# Designing a minibinder against ArfX1

The target is ArfX1 from Rhodymeniophycidae.

Target sequence: MGSALSACTGRPGGKDGDLPCVLLVGLDGSGTTTILYQVKHGKKLETIPTLGMNKEIVKVDGMDFELYDVGGLEKVRALWRTYSKEANGVAYVVDSSDPNRLPQAAEELKKLFFGDKKKKSLIVPDIPLLVLANKQDVADAVSIDTVAKDLELHDLPVRNYKVLPTVATDGTNLREGLKWMVDQLKLYGY

Starting minibinder: SIEELRAEEKELKELIAKNRSNMEFFRDAVERLKEEIKEELGEDTPEAKKELEQAEDMREEVTAQYQRHEANLQQRLEEVQAKLQ

Co-folded model of the target and the binder:
Amino acid sequence: MGSALSACTGRPGGKDGDLPCVLLVGLDGSGTTTILYQVKHGKKLETIPTLGMNKEIVKVDGMDFELYDVGGLEKVRALWRTYSKEANGVAYVVDSSDPNRLPQAAEELKKLFFGDKKKKSLIVPDIPLLVLANKQDVADAVSIDTVAKDLELHDLPVRNYKVLPTVATDGTNLREGLKWMVDQLKLYGY
Amino acid sequence: SIEELRAEEKELKELIAKNRSNMEFFRDAVERLKEEIKEELGEDTPEAKKELEQAEDMREEVTAQYQRHEANLQQRLEEVQAKLQ
């Protein structure tokens, strides 16, 4: 079974050239595409809209990995589950300046790990979860402790998770978060 | 300046190529979603037909957005190339 297009298929102990992949998702407006290109190029790219998905190979702390920015509009969120099954890590982006949407962000995060009401099994393998509490530069942004509480992170079936405050537009803590993800990938054999 | 226009031309060509690559990757992702729906819900069930229709609606709408973005980039590229002549 050949594949002309790469997918999230990196596994511990895989062949040379197989890259681990990290799924970068969040509700629309949370800043996933800004994060992607800040990490890739060190700057926001205003001319790349968030349509369906953006894929880039990035290098952090000496490791190359694929970063899959999947759109957060309701109609596109179905793709999150498709790619989460093969992901080696998940970076979940939350808009800290919009607490009214935290319940929705929590609901979507739970669907990613537990599925919806019609699907009962755990969807995402036991992989690291990085939560980026984005837009912390906004005056009314809620704290990372509030984000962690409202997302109910303690109840998720993940081995390890980390929550960091980020400002995607200037890159604050983005590389620190991804360095943590790289450390986790190394523990899994990458 | 001519140098600025040449740089913008190169950037636009790269953006067009990236937009096309992302569109194709998105369309492949939708096909994978459709396969998953059939596997999990059965091919001919009412539930599967509803989800497959939603996936196809998503494919059409988002593909149109990619195509509109490409058209905008192509128009700007043509404007830049005209200034370089």

Every structure and every effect on binding described here is a computational prediction, not a measurement.

## Contacts along the two binder helices

The first mutant, L15R+F25T+E36M, has higher predicted affinity than the starting design and becomes the running best. On binder helix 1, Leu15 packs against target Ile48, whereas Arg15 forms a salt bridge with target Glu46. The smaller Thr25 keeps Phe25's contact with target Met53 but loses Lys55. Met36 still rests on target Thr82, without the glutamate's hydrogen bond there or its salt bridge to Lys85. The gain cannot be assigned to any one edit.

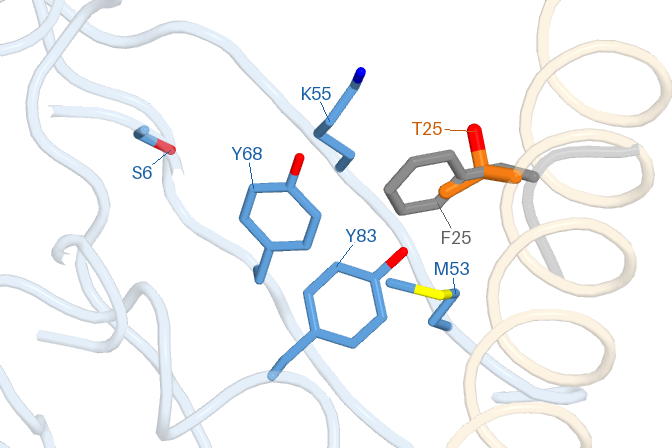
F25T near target Met53, Lys55 and Tyr83, with the old side chain gray, the new one orange and target residues blue. These views use one predicted model apiece and draw its polar contacts as dashes; some don't hold up in repeat predictions, and the text doesn't count them.

M58E lowers predicted affinity and is dropped. Met58, on binder helix 2, lies against target Lys75, Val76 and Leu79, while glutamate keeps only Lys75. Binder Lys18 also loses a hydrogen bond to the target backbone. A charge that complements the lysine apparently cannot replace nonpolar packing on the valine and leucine.

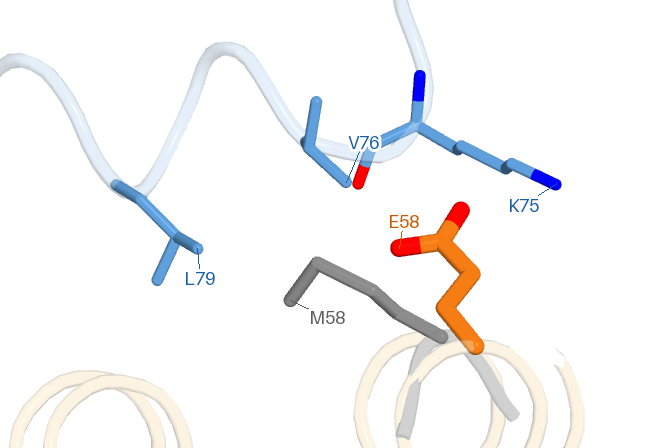
M58E beside target Lys75, Val76 and Leu79.

With N19K+R32F+H69L, predicted affinity is essentially unchanged, so the running best stands. Binder position 19 is marginal with either side chain. Phe32 gives up the arginine's salt bridge to target Glu86 and lies on Thr82 and Lys85. Leu69 only grazes target Ile48, where histidine packed on Pro49. These changes may be minor or may offset one another.

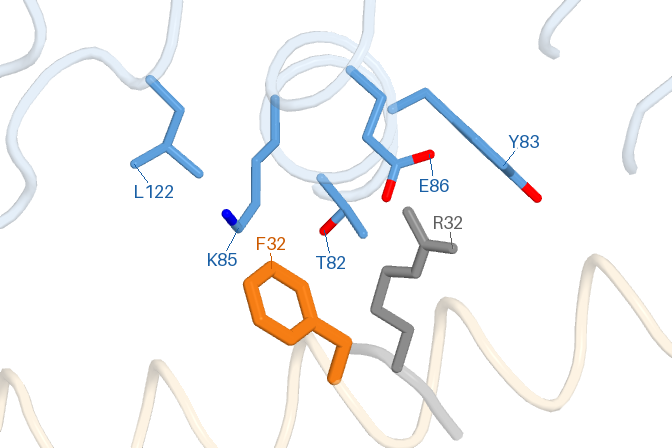
R32F among target Thr82, Lys85 and Glu86.

Predicted affinity is far lower for R15I+E40K+M58R, which is discarded. The complex cannot be modelled reliably, so only the old contacts offer clues. The edits remove the acid that pairs with target Arg81, the arginine that pairs with target Glu46, and the methionine on target Val76 and Leu79. Positive charges near target Arg81 and Lys75 could also be repelled.

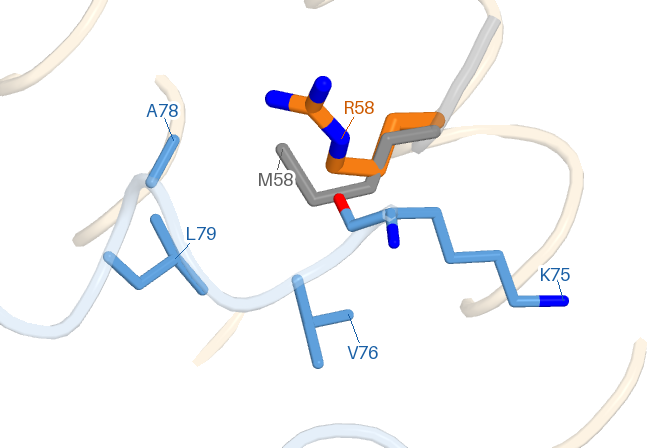
M58R with target Lys75, Val76 and Leu79.

N22D+F26Q+E61D also gives much lower predicted affinity and no dependable binding geometry, and it is set aside. In the running best, Asn22 hydrogen-bonds to target Asn54, Phe26 covers target Gly52 and Leu79, and Glu61 pairs with target Lys75. Replacing an aromatic ring with a polar amide is a plausible cause, but the other edits may share responsibility.

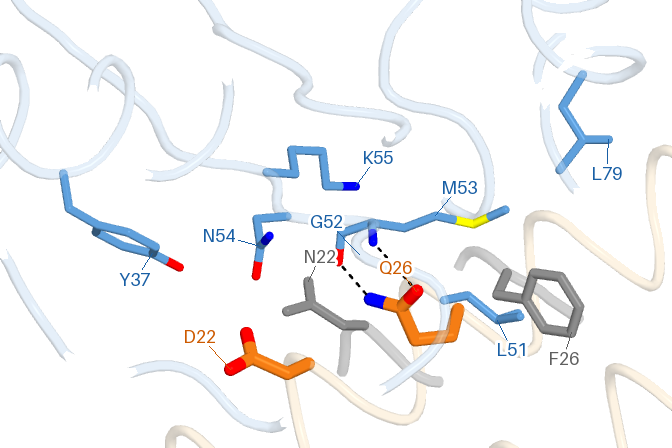
F26Q and N22D near target Gly52, Asn54 and Leu79.

## The target surface from Leu51 to Glu86

The single edit Q65N raises predicted affinity, and this mutant becomes the running best. Gln65, on binder helix 2, packs against target Leu51, which the shorter asparagine hardly reaches. Meanwhile, binder Asn22 gains packing on target Met53, and binder Glu61 on target Lys75. Shortening the side chain may let the helices settle differently, since the local contact alone does not explain the gain.

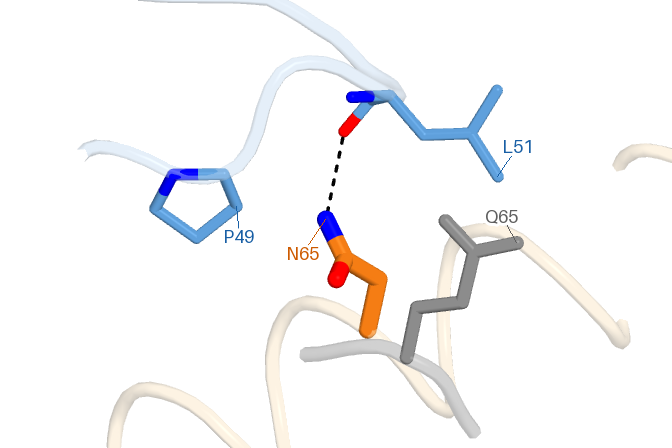
Q65N beside target Pro49 and Leu51.

For D28W+E40N+L41F, predicted affinity falls sharply and the edits are rejected. Trp28 reaches target Gly10 and Glu86 from a position that had no lasting contact. However, neutral Asn40 loses the salt bridge to target Arg81, and Phe41 loses the leucine's packing on target Lys118. The bridge from binder Glu51 to target Lys119 also disappears. The new tryptophan contacts apparently cannot offset the losses along this basic patch.

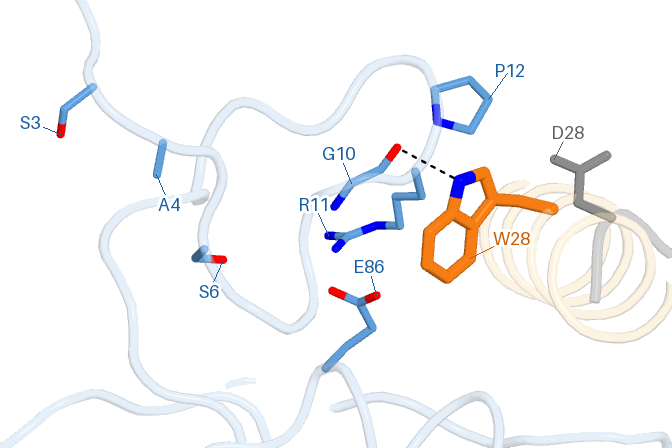
D28W near target Gly10 and Glu86.

L33K is predicted to have lower affinity and is not kept. Leu33, on binder helix 1, fits against target Ala78 and Leu79, but lysine retains only Leu79. The binder's contacts with target Lys118 and Lys119 are lost too. A branched, nonpolar side chain probably suits this hydrophobic spot better than a flexible, charged one.

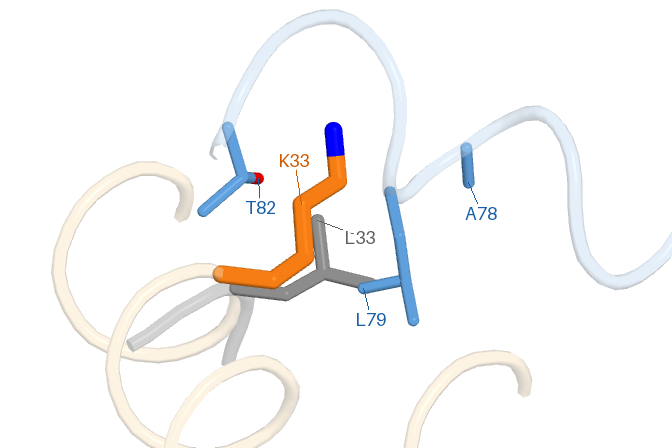
L33K against target Ala78, Leu79 and Thr82.

Predicted affinity is lower for D28V+M58E+V62F, leaving the running best in place. Val28 picks up target Leu5, and Phe62 packs on target Leu51, Gly52 and Val76, which valine only brushed. Glu58 again lacks the methionine's hold on target Val76 and Leu79. Since M58E is unfavorable alone, it is the likeliest cause, and the value of the other edits remains unknown.

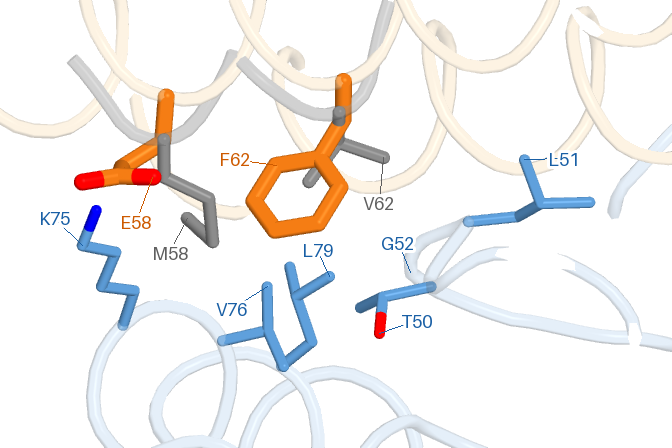
V62F and M58E near target Leu51, Gly52, Lys75, Val76 and Leu79.

## The target's lysines and Arg81

R15Q+M36F+E61D reduces predicted affinity and is dropped. Arg15, by now only skimming target Ile48, gives way to a glutamine with no stable contact. Phe36 lies on target Lys85 instead of lightly touching Arg81, Thr82 and Leu122. Asp61 preserves the salt bridge to target Lys75 but not the packing, perhaps because it is shorter. Binder Leu41 also leaves target Lys118.

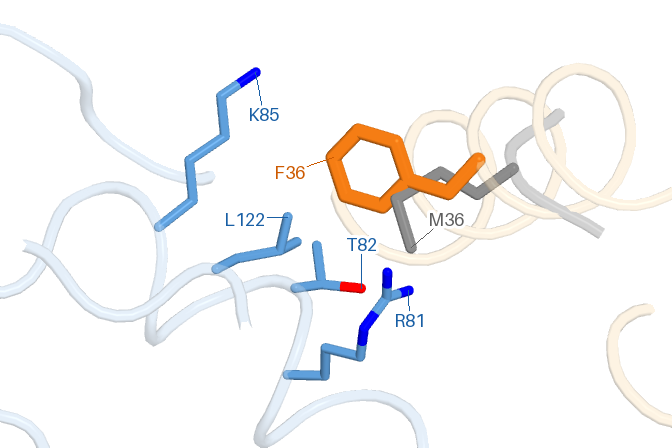
M36F among target Arg81, Thr82, Lys85 and Leu122.

With E40P alone, predicted affinity is lower, so the glutamate stays. Proline cannot form the salt bridge to target Arg81, and the neighboring binder Leu41 loses target Lys118. The missing charge may account for the result, though proline also lacks a backbone hydrogen-bond donor and could distort binder helix 1.

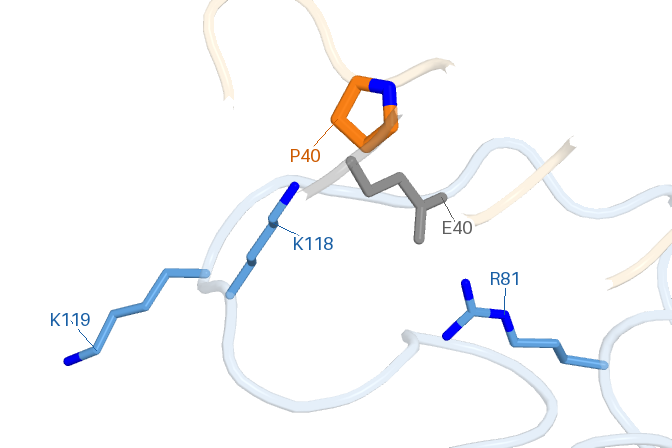
E40P near target Arg81, Lys118 and Lys119.

A large drop in predicted affinity follows M36F+L41W+E51A, which is not carried forward. None of the new side chains holds a persistent contact with the target. Trp41 loses the leucine's packing on target Lys118, and Ala51 cannot replace the glutamate's salt bridge to target Lys119. The bulky rings may fit this edge poorly, but their effect cannot be separated from the loss of charge.

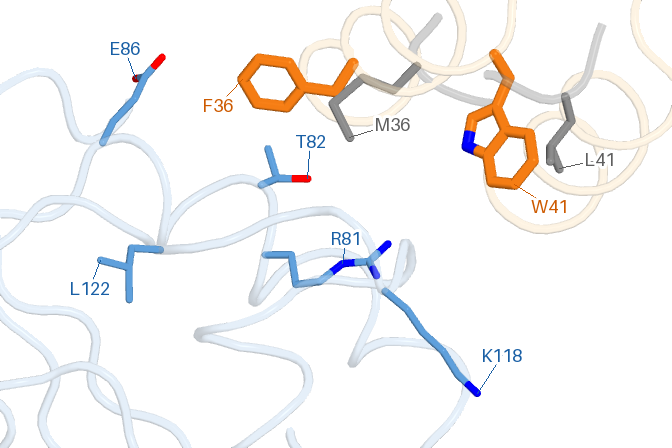
M36F and L41W near target Arg81, Thr82, Lys118 and Leu122.

## The target's helical face and Met53

The mutant A29I+E40D+Y66W has lower predicted affinity and is rejected. Ile29 adds target Thr9 to the alanine's contact with Tyr83. Asp40 keeps the salt bridge to target Arg81 and adds packing on Lys119. Trp66, on binder helix 2, loses the tyrosine's hydrogen bond to the backbone of target Met53. That bond is the clearest loss, although a β-branched isoleucine may also suit helix 1 poorly.

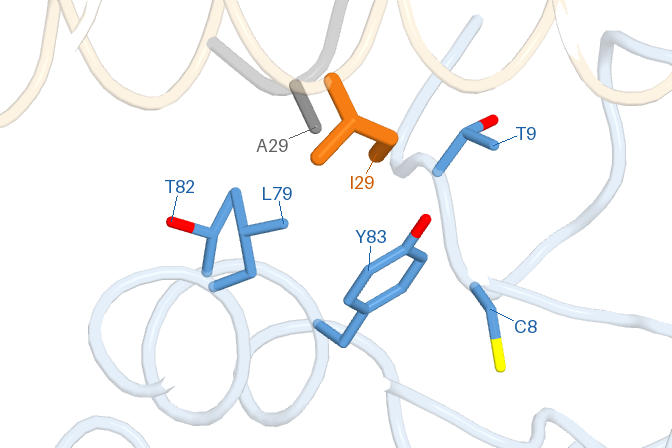
A29I near target Thr9, Leu79 and Tyr83.

Predicted affinity is much lower with E40Q+L41E+M58A, and the running best is retained. Gln40 resembles glutamate in shape but has no charge to pair with target Arg81. Glu41 loses target Lys118 and scarcely meets Lys119. Ala58 touches target Lys75 but not Val76 or Leu79. Both ionic and hydrophobic contacts are removed, and either loss could contribute.

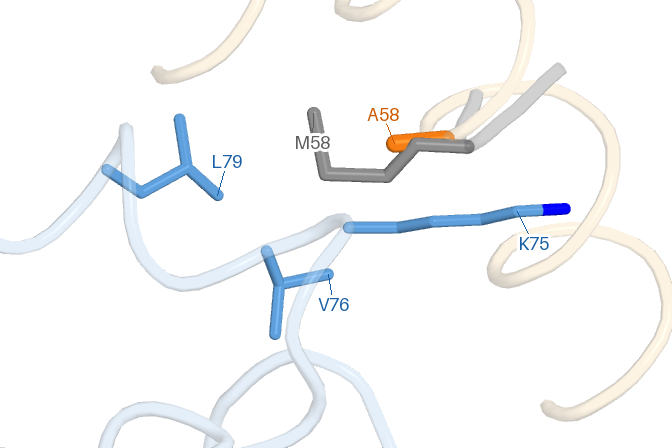
M58A beside target Lys75, Val76 and Leu79.

A29L leaves predicted affinity about the same and is not adopted. Alanine packs on target Tyr83, while leucine also reaches Leu5, Leu79 and Thr82. The site evidently has room for a larger side chain, but extra contact need not mean higher predicted affinity.

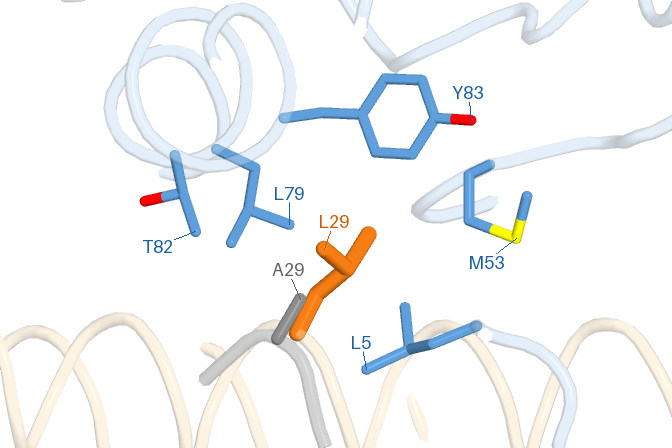
A29L among target Leu5, Leu79, Thr82 and Tyr83.

A29G+R32Q+E40D gives higher predicted affinity and becomes the running best. Gly29 only lightly meets target Leu79, Thr82 and Tyr83. Gln32 keeps the packing on target Thr82 without the arginine's salt bridge to Glu86. Asp40 again pairs with target Arg81 and rests on Lys119, and binder Met36 gains packing on Arg81. Smaller side chains may let helix 1 sit closer. However, E40D also occurs in a mutant with lower predicted affinity, and none of these edits is tested alone.

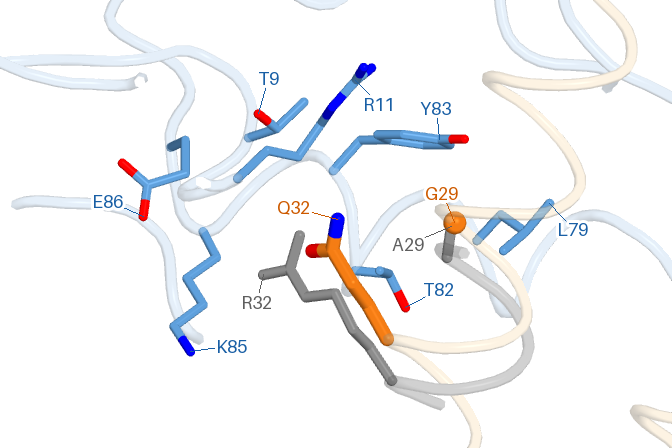
R32Q and A29G near target Leu79, Thr82, Tyr83 and Glu86.

## The interface as a whole

The best design overall carries L15R+F25T+A29G+R32Q+E36M+E40D+Q65N. Its predicted affinity is far higher than that of the starting design, and its interface is modelled with confidence.

Final minibinder: SIEELRAEEKELKERIAKNRSNMETFRDGVEQLKEMIKEDLGEDTPEAKKELEQAEDMREEVTANYQRHEANLQQRLEEVQAKLQ

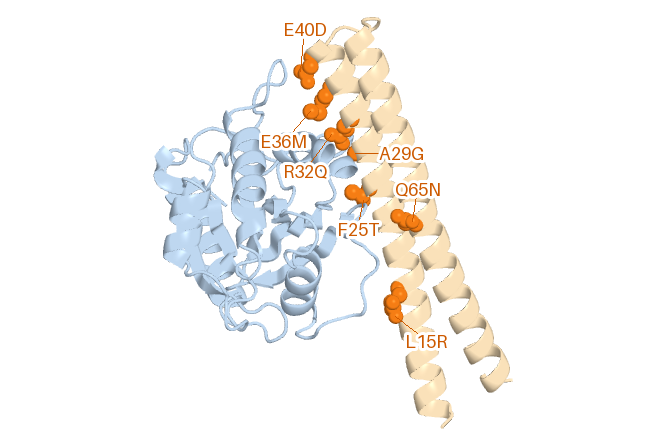
The final complex, with the target pale blue, the binder pale orange and side chains that differ from the start shown as orange spheres.

The predictions favor a hydrophobic center on target Val76, Ala78 and Leu79, covered by binder Phe26, Leu33 and Met58. Single edits argue against lysine at 33 and glutamate at 58, and every mutant lacking Met58 has lower predicted affinity.

Around this center, they favor acids facing the target's basic residues: binder Asp40 or Glu40 at Arg81, Glu51 at Lys119, and Glu61 at Lys75. Binder Leu41 packs on target Lys118, and Met36 on Arg81, Thr82 and Leu122. Along the target's strands, the modelled interface uses polar side chains, with binder Lys18 at Glu56, Asn22 at Asn54, and Tyr66 at the Met53 backbone. Much of the support for these positions comes from combined edits or modelled contacts alone.

The predictions disfavor losing the acid at binder position 40 and, less certainly, placing aromatic rings at 36 or 41. They give no reason to add bulk for its own sake: leucine at 29 brings no gain, and asparagine is favored over the longer glutamine at 65.